Designing an antibody Fv against a translation elongation factor-like protein

The target is a translation elongation factor-like protein from Chloroflexota: MSEVEIGKVTDFFAKPVVAGIQLSSALRIGDKIHVKGNSTDMELTVKSMQIERVSVTEGKPGDIVGVEVPDRVRRGDKVYRITEGP

The starting Fv, with heavy (H:) and light (L:) chains each numbered sequentially: VH: EVQLVESGGGLVQPGGSLRLSCAASGFSISGYEIHWVRQAPGKGLEWVASIFGSGKNAYYADSVKGRFTISADTSKNTAYLQMNSLRAEDTAVYYCARYNVDYRYYSPEDSNYWGQGTLVTVSS VL: DIQMTQSPSSLSASVGDRVTITCRASQSIIDELAWYQQKPGKAPKLLIYSATSLQSGVPSRFSGSRSGTDFTLTISSLQPEDFATYYCQQEWDDPYTFGQGTKVEIK

Co-folded model of the target and the binder:
Amino acid sequence: MSEVEIGKVTDFFAKPVVAGIQLSSALRIGDKIHVKGNSTDMELTVKSMQIERVSVTEGKPGDIVGVEVPDRVRRGDKVYRITEGP
Amino acid sequence: EVQLVESGGGLVQPGGSLRLSCAASGFSISGYEIHWVRQAPGKGLEWVASIFGSGKNAYYADSVKGRFTISADTSKNTAYLQMNSLRAEDTAVYYCARYNVDYRYYSPEDSNYWGQGTLVTVSS
Amino acid sequence: DIQMTQSPSSLSASVGDRVTITCRASQSIIDELAWYQQKPGKAPKLLIYSATSLQSGVPSRFSGSRSGTDFTLTISSLQPEDFATYYCQQEWDDPYTFGQGTKVEIK
Repeated sequence: MSEVEIGKVTDFFAKPVVAGIQLSSALRIGDKIHVKGNSTDMELTVKSMQIERVSVTEGKPGDIVGVEVPDRVRRGDKVYRITEGP
Repeated sequence: EVQLVESGGGLVQPGGSLRLSCAASGFSISGYEIHWVRQAPGKGLEWVASIFGSGKNAYYADSVKGRFTISADTSKNTAYLQMNSLRAEDTAVYYCARYNVDYRYYSPEDSNYWGQGTLVTVSS
Repeated sequence: DIQMTQSPSSLSASVGDRVTITCRASQSIIDELAWYQQKPGKAPKLLIYSATSLQSGVPSRFSGSRSGTDFTLTISSLQPEDFATYYCQQEWDDPYTFGQGTKVEIK
């Protein structure tokens, strides 16, 4: 199992529960991600993704994407893509 | 109108337990973080615990970790603080407060709001 | 843990004085800082959120500022109702720590 940093949290929206993530690498629906911060440690599979409230299947480096999350995240939390071994 | 009402305080012996309630009205707790903050007589404010009202993860001050449990029941619009293994130094007024968690869209209607507190006295 | 060092612990001032209270965070919290006023027997009242934003209904003589990890609450012209204890709180990360408080007393 390996993790590659692919972005950071820039926003959190409570209604619905969504993280705003600024991407430094591509992210696709179906990717497994790990959100890590001082108080944050959660893993999830990306089931939906939005750019400017429009559903997309892929986010590119430089995009800010909305991703549903199961709980609160904090600004500055790092986002990693999880992949199985080399 | 936004309102938070704490209840469940009282006198308890060391080693005992109490459950505090924080009943909310005028807003849904599911959109906010709920905090417990305490103040010992003549002392400053000390943060105790927090939970996002629609989430499951809870956070605790080191002084209470392992002894206190914060929870939220969105169907009753109420948060709770279960306090076990109480010590004399837990004697305080306990406030519940809602905190806005939206970083970009802070509005006056979503501002932090505090209840009036409930007194817990831990004494032999 | 993020430590909030508040100073002074107390001060004496007269009506009309300019009062300045400071908090220093032990690490960056960007603008995630609130200022509270508390009077004896009452719950804390929010004055400033996001380091510099004035809460609705709070008089404009209150202001907040930030320079890096140093935060300042200023009361431009102290009024009789401002004699209270003031606390800063960081809202960046748990534990959501408070400063030790500053008691503002009548001279």

Every structure and binding verdict here is a prediction drawn from a modelled interface, not a measurement.

Problem. The first mutant puts arginine in place of H:Tyr105 in CDR-H3 and leucine in place of L:Ile30 in CDR-L1. The old residues graze target Phe13 and Arg75, respectively. Is the pair positive, negative or null for predicted affinity?

Solution. Positive, most likely, and this mutant becomes the baseline. H:Arg105 makes no lasting contact, L:Leu30 still only grazes target Arg75, and H:Arg104 loses its salt bridge to target Asp11. The contacts do not explain the gain, and neither replacement can take sole credit.

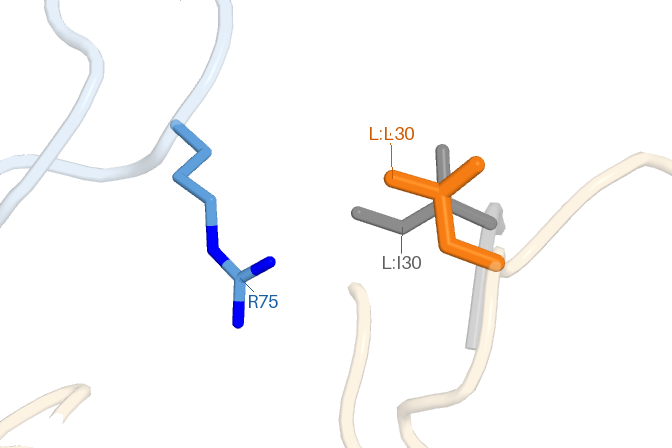
Leucine (orange) in place of L:Ile30 (gray), with target Arg75 (blue). Throughout, dashed lines are the polar contacts of just the one model drawn; the text follows the consensus of the predictions, so the two can differ.

Problem. L:Glu32 in CDR-L1 forms a salt bridge with target Arg75. Is any binding penalty or bonus predicted for aspartate in its place?

Solution. No penalty, and no bonus either, so the baseline stays. The shorter acid keeps the bridge, suggesting that either length serves.

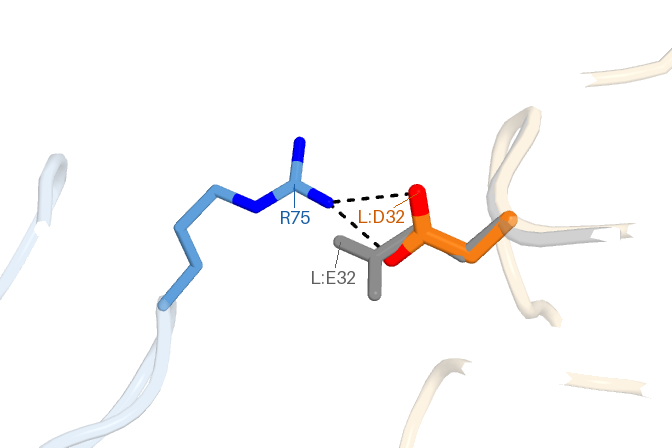
Aspartate in place of L:Glu32, with target Arg75.

Problem. H:Asp110 in CDR-H3 makes a salt bridge to target Lys15. What is the predicted effect on binding of tryptophan in its place?

Solution. Negative. The tryptophan finds no stable partner on the target, so the mutant probably gives up a charge pair for nothing.

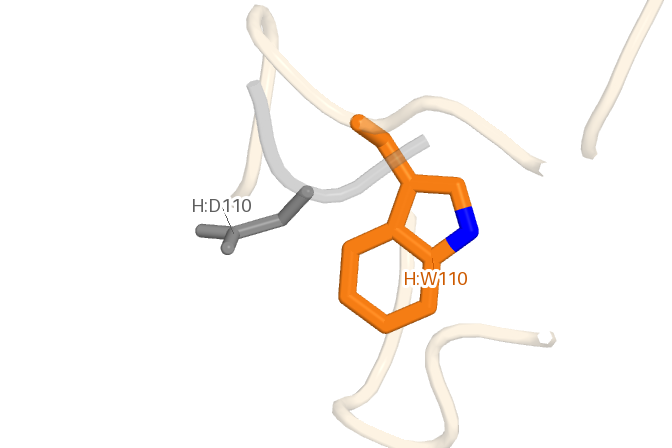
Tryptophan in place of H:Asp110, with the old binder laid onto the new pose and no target residue near enough to draw.

Problem. This mutant combines leucine in place of H:Tyr59 in CDR-H2 with tryptophan in place of H:Asp110. The tyrosine rests against target Ser39 and hydrogen-bonds to its backbone, while the aspartate pairs with target Lys15. Is predicted binding increased, decreased or unchanged?

Solution. Greatly decreased, and the complex cannot be modelled reliably. Since the tryptophan alone costs less, the leucine probably adds harm, perhaps because it cannot supply the hydrogen bond.

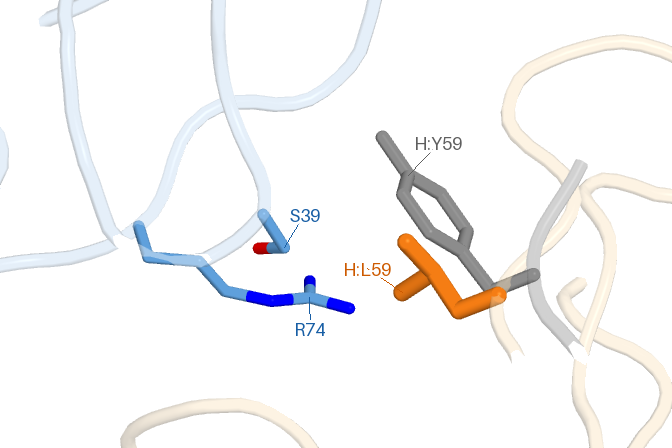
Leucine in place of H:Tyr59, with target Ser39 and Arg74.

Problem. Consider leucine in place of H:Phe52 in CDR-H2 with tryptophan in place of L:Glu32. The phenylalanine nestles against target Phe12, Ala14, Val17 and Arg72, and the glutamate pairs with target Arg75. Is the mutant predicted to be affinity-enhancing, affinity-reducing or neutral?

Solution. Strongly affinity-reducing, with no trustworthy binding geometry. Losing the well-packed ring, the salt bridge or both could be responsible.

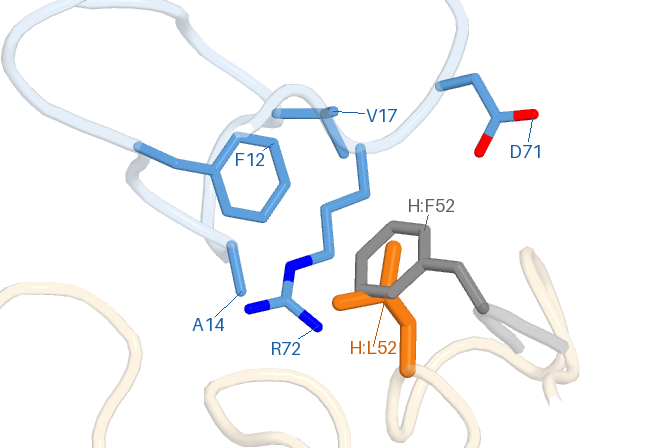
Leucine in place of H:Phe52, with target Phe12, Ala14, Val17, Asp71 and Arg72.

Problem. L:Trp92 in CDR-L3 lightly brushes target Arg74 and Arg75. Is the mutant with arginine in its place predicted to be a stronger binder?

Solution. Yes, stronger, and it becomes the baseline. L:Arg92 hydrogen-bonds through its backbone to target Arg74 and also bonds to the backbone of target Arg75. The bridge from H:Arg104 to target Asp11 returns. These polar links apparently outweigh any repulsion among the arginines.

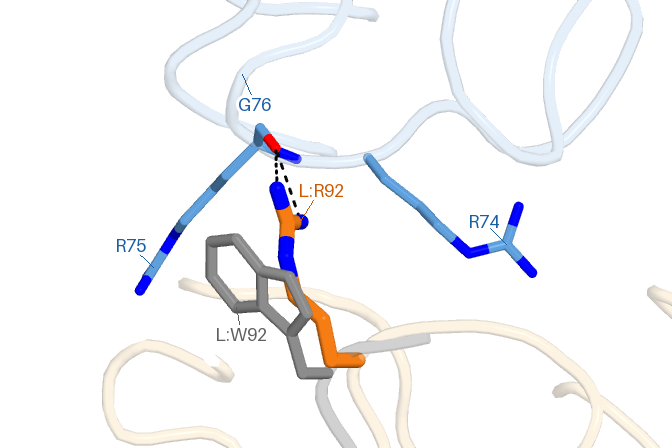
Arginine in place of L:Trp92, with target Arg74, Arg75 and Gly76.

Problem. H:Tyr106 in CDR-H3 has no persistent contact with the target. Is arginine in its place positive, negative or null for predicted affinity?

Solution. Strongly negative, most likely. The arginine has no persistent contact either, so contacts leave the loss unexplained. The tyrosine may help support the loop's shape.

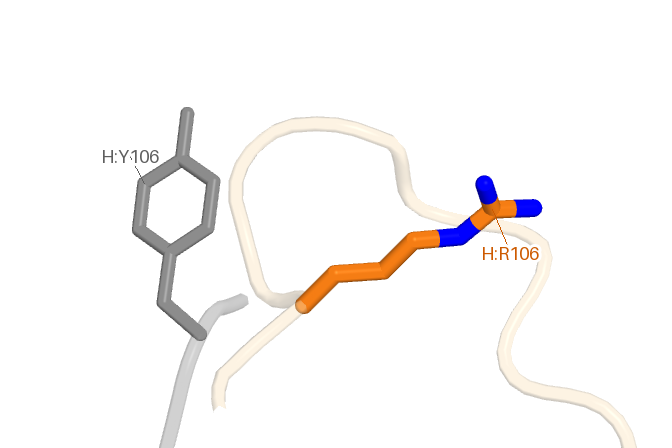
Arginine in place of H:Tyr106, with the old binder laid onto the new pose and no target residue near enough to draw.

Problem. H:Tyr103 in CDR-H3 lies against target Asp11, Phe12 and Arg75, hydrogen-bonding to the backbones of the latter two. Is any binding penalty or bonus expected from tryptophan in its place?

Solution. A large penalty, and no dependable pose emerges. The bulkier ring, which lacks a hydroxyl, may fit this closely surrounded spot poorly.

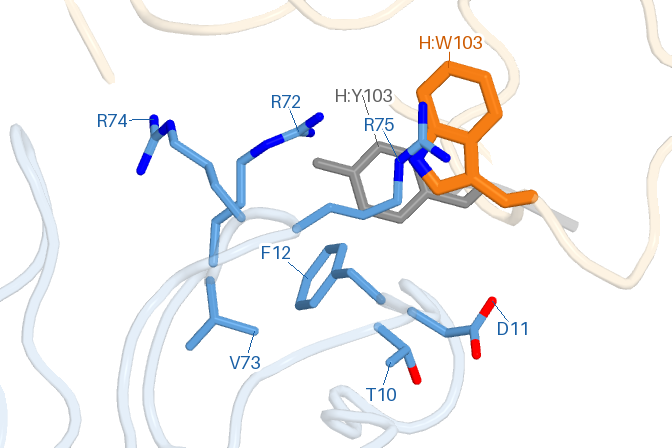
Tryptophan in place of H:Tyr103, with target Asp11, Phe12 and Arg72 through Arg75.

Problem. Take valine in place of L:Glu32, which now only skims target Arg75, and arginine in place of L:Tyr96 in CDR-L3, which hydrogen-bonds to target Arg74. What is the predicted effect on binding?

Solution. Negative, sharply so, leaving the pose uncertain. The new arginine could repel target Arg74, but its effect cannot be separated from the valine's.

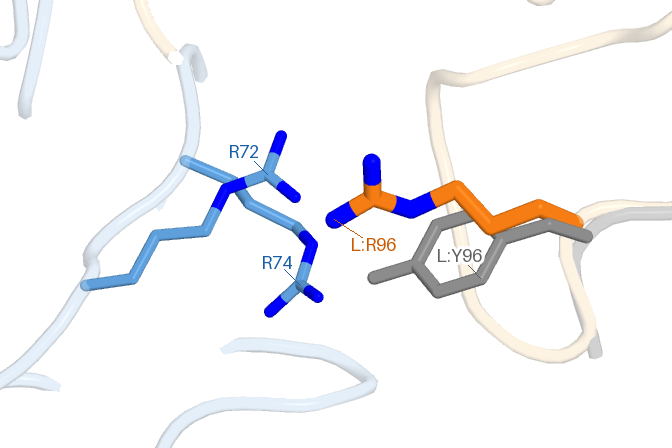
Arginine in place of L:Tyr96, with the mutant laid onto the earlier pose beside target Arg72 and Arg74.

Problem. H:Gly31 in CDR-H1 just reaches target Ala14 and Lys15. With tyrosine in its place, is predicted binding increased, decreased or unchanged?

Solution. Increased, making this the baseline. The tyrosine settles against target Lys15, and H:Asp102 gains packing with target Ala14. The ring probably offers the lysine's long side chain a surface that glycine cannot.

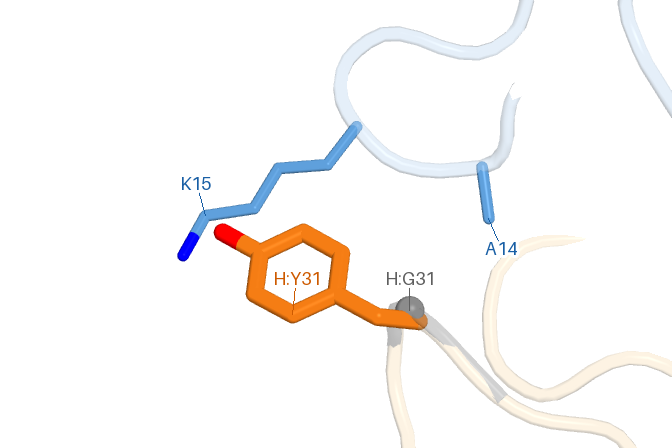
Tyrosine in place of H:Gly31, with target Ala14 and Lys15.

Problem. H:Phe52 still sits against target Phe12, Ala14, Val17 and Arg72. Is isoleucine in its place predicted to be affinity-enhancing, affinity-reducing or neutral?

Solution. Affinity-reducing. Of those partners, isoleucine keeps only Phe12. H:Glu33 also loses its packing with target Arg72, and H:Tyr59 lets go of target Ser39. New hydrogen bonds from H:Ser30 and H:Ser54 seem not to compensate. A broad ring probably fills this patch better than a branched chain, consistent with the earlier leucine mutant.

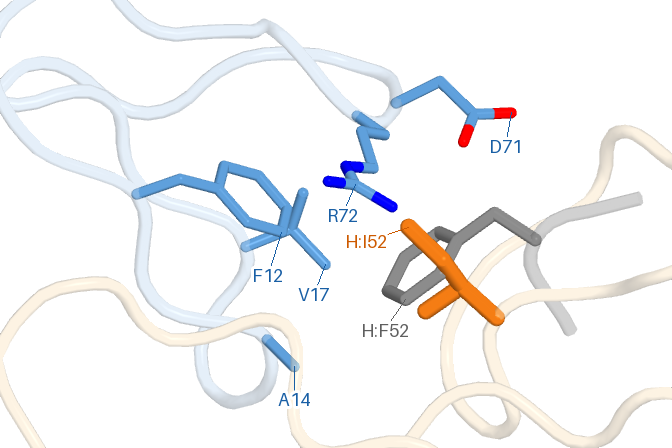
Isoleucine in place of H:Phe52, with target Phe12, Ala14, Val17, Asp71 and Arg72.

Problem. L:Asp94 in CDR-L3 hydrogen-bonds to target Ser39. Does asparagine in its place give a stronger predicted binder?

Solution. No, it is expected to bind about as well, and the baseline stays. The hydrogen bond survives, so it seems not to need a charge. L:Glu32 regains its bridge to target Arg75 without evident benefit.

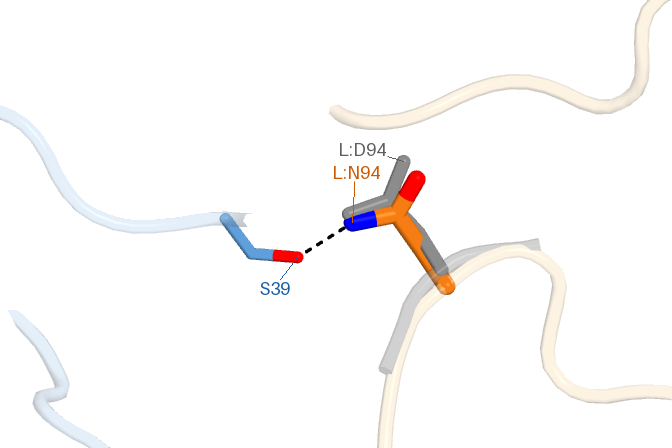
Asparagine in place of L:Asp94, with target Ser39.

Problem. H:Tyr31 leans on target Lys15. Is tryptophan in its place positive, negative or null for predicted affinity?

Solution. Null, most likely, so tyrosine is retained. Tryptophan meets the same lysine, suggesting that either ring provides enough surface.

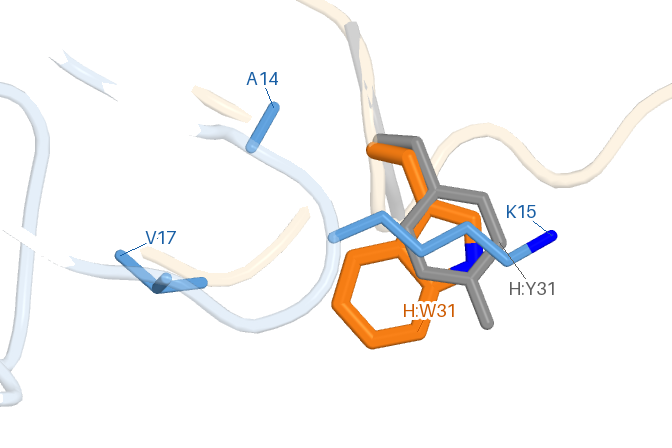
Tryptophan in place of H:Tyr31, with target Ala14, Lys15 and Val17.

Problem. H:Asp102 in CDR-H3 touches target Phe13 and Ala14 and hydrogen-bonds to the alanine's backbone. Is any binding penalty or bonus predicted for tryptophan in its place?

Solution. A heavy penalty. The pose shifts, the tryptophan lies against target Phe12 and Arg74, and H:Lys56 and H:Asn57 lose their backbone hydrogen bonds to target Asp71. The large ring probably cannot fit where the small acid sits.

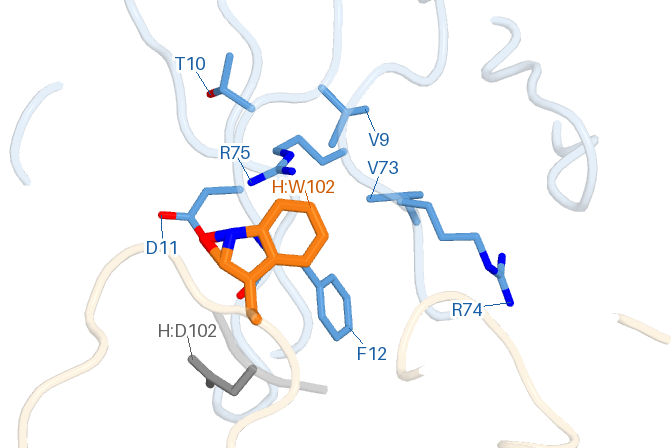
Tryptophan in place of H:Asp102, with target Val9 through Phe12 and Val73 through Arg75.

Problem. This mutant has threonine in place of H:Val101 in CDR-H3 and tryptophan in place of L:Tyr96. The valine presses against target Phe12 and Arg72, and the tyrosine hydrogen-bonds to target Arg74. What is the predicted effect on binding?

Solution. Negative, by a wide margin. H:Thr101 keeps target Phe12 and bonds to its backbone but loses Arg72, while L:Trp96 holds no contact. The binder shifts, again breaking its backbone bonds to target Asp71. Either replacement could cause the movement.

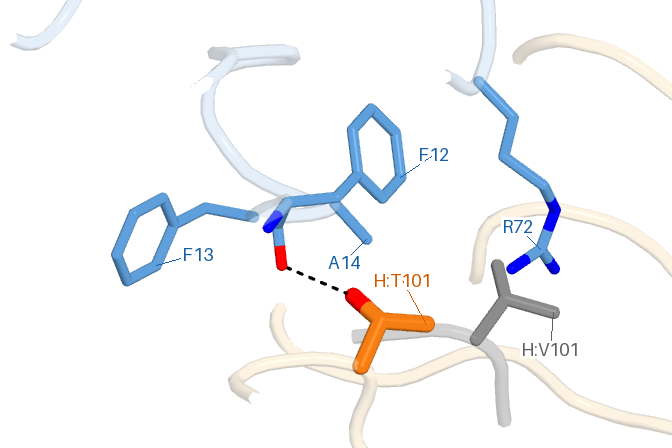
Threonine in place of H:Val101, with target Phe12, Phe13, Ala14 and Arg72.

Problem. Tryptophan in place of H:Tyr103 returns, now on the baseline carrying H:Tyr31. The old residue still touches target Asp11, Phe12 and Arg75, with the same hydrogen bonds. Is predicted binding increased, decreased or unchanged?

Solution. Decreased, though less severely than before. Tryptophan keeps the contact with target Asp11 and the backbone-to-backbone bond with Phe12, but loses the Phe12 packing and both links to Arg75. Tyrosine's shape and hydroxyl probably suit this site better.

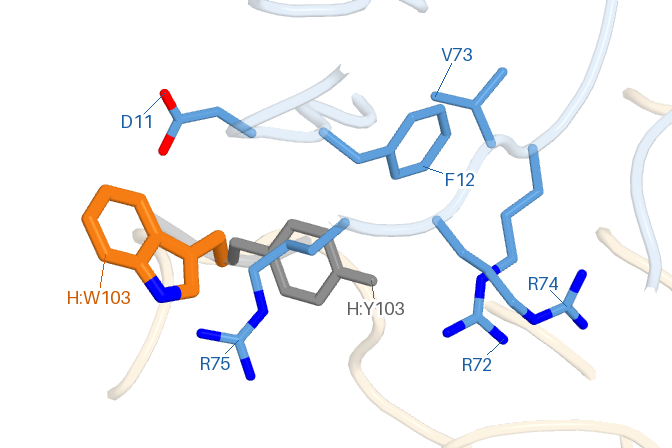
Tryptophan in place of H:Tyr103, with target Asp11, Phe12 and Arg72 through Arg75.

The best design carries H:Tyr31, H:Arg105, L:Leu30 and L:Arg92. Its interface is modelled with confidence, and it is predicted to bind far better than the start.

Its sequence: VH: EVQLVESGGGLVQPGGSLRLSCAASGFSISYYEIHWVRQAPGKGLEWVASIFGSGKNAYYADSVKGRFTISADTSKNTAYLQMNSLRAEDTAVYYCARYNVDYRRYSPEDSNYWGQGTLVTVSS VL: DIQMTQSPSSLSASVGDRVTITCRASQSILDELAWYQQKPGKAPKLLIYSATSLQSGVPSRFSGSRSGTDFTLTISSLQPEDFATYYCQQERDDPYTFGQGTKVEIK

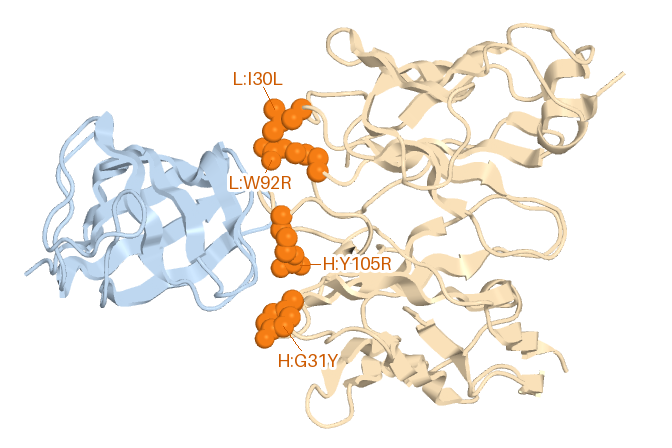
The whole final complex, with the target pale blue, the binder pale orange and side chains that differ from the start as orange spheres.

Against this target, the predictions favor well-fitted aromatic rings: phenylalanine at H:52 for the patch around target Phe12, tyrosine at H:103 between target Phe12 and Arg75, and tyrosine or tryptophan at H:31 beside target Lys15. They also favor aspartate over tryptophan at H:102 and H:110, and arginine over tryptophan at L:92. H:Tyr59, H:Val101 and L:Tyr96 look worth keeping, though that evidence comes only from paired replacements.

In the best model, the acids H:Glu33, L:Asp31 and L:Asp93 meet the target's cluster of Arg72, Arg74 and Arg75, while H:Lys56 and H:Asn57 hold target Asp71 and H:Arg104 pairs with target Asp11. None of these is tested by replacement. Conservative changes at L:32 and L:94 appear tolerated. The predictions argue against trading the H:52 ring for a branched chain, putting tryptophan at the tested CDR-H3 contacts, and assuming that a residue such as H:Tyr106 is free to change because it makes no lasting contact.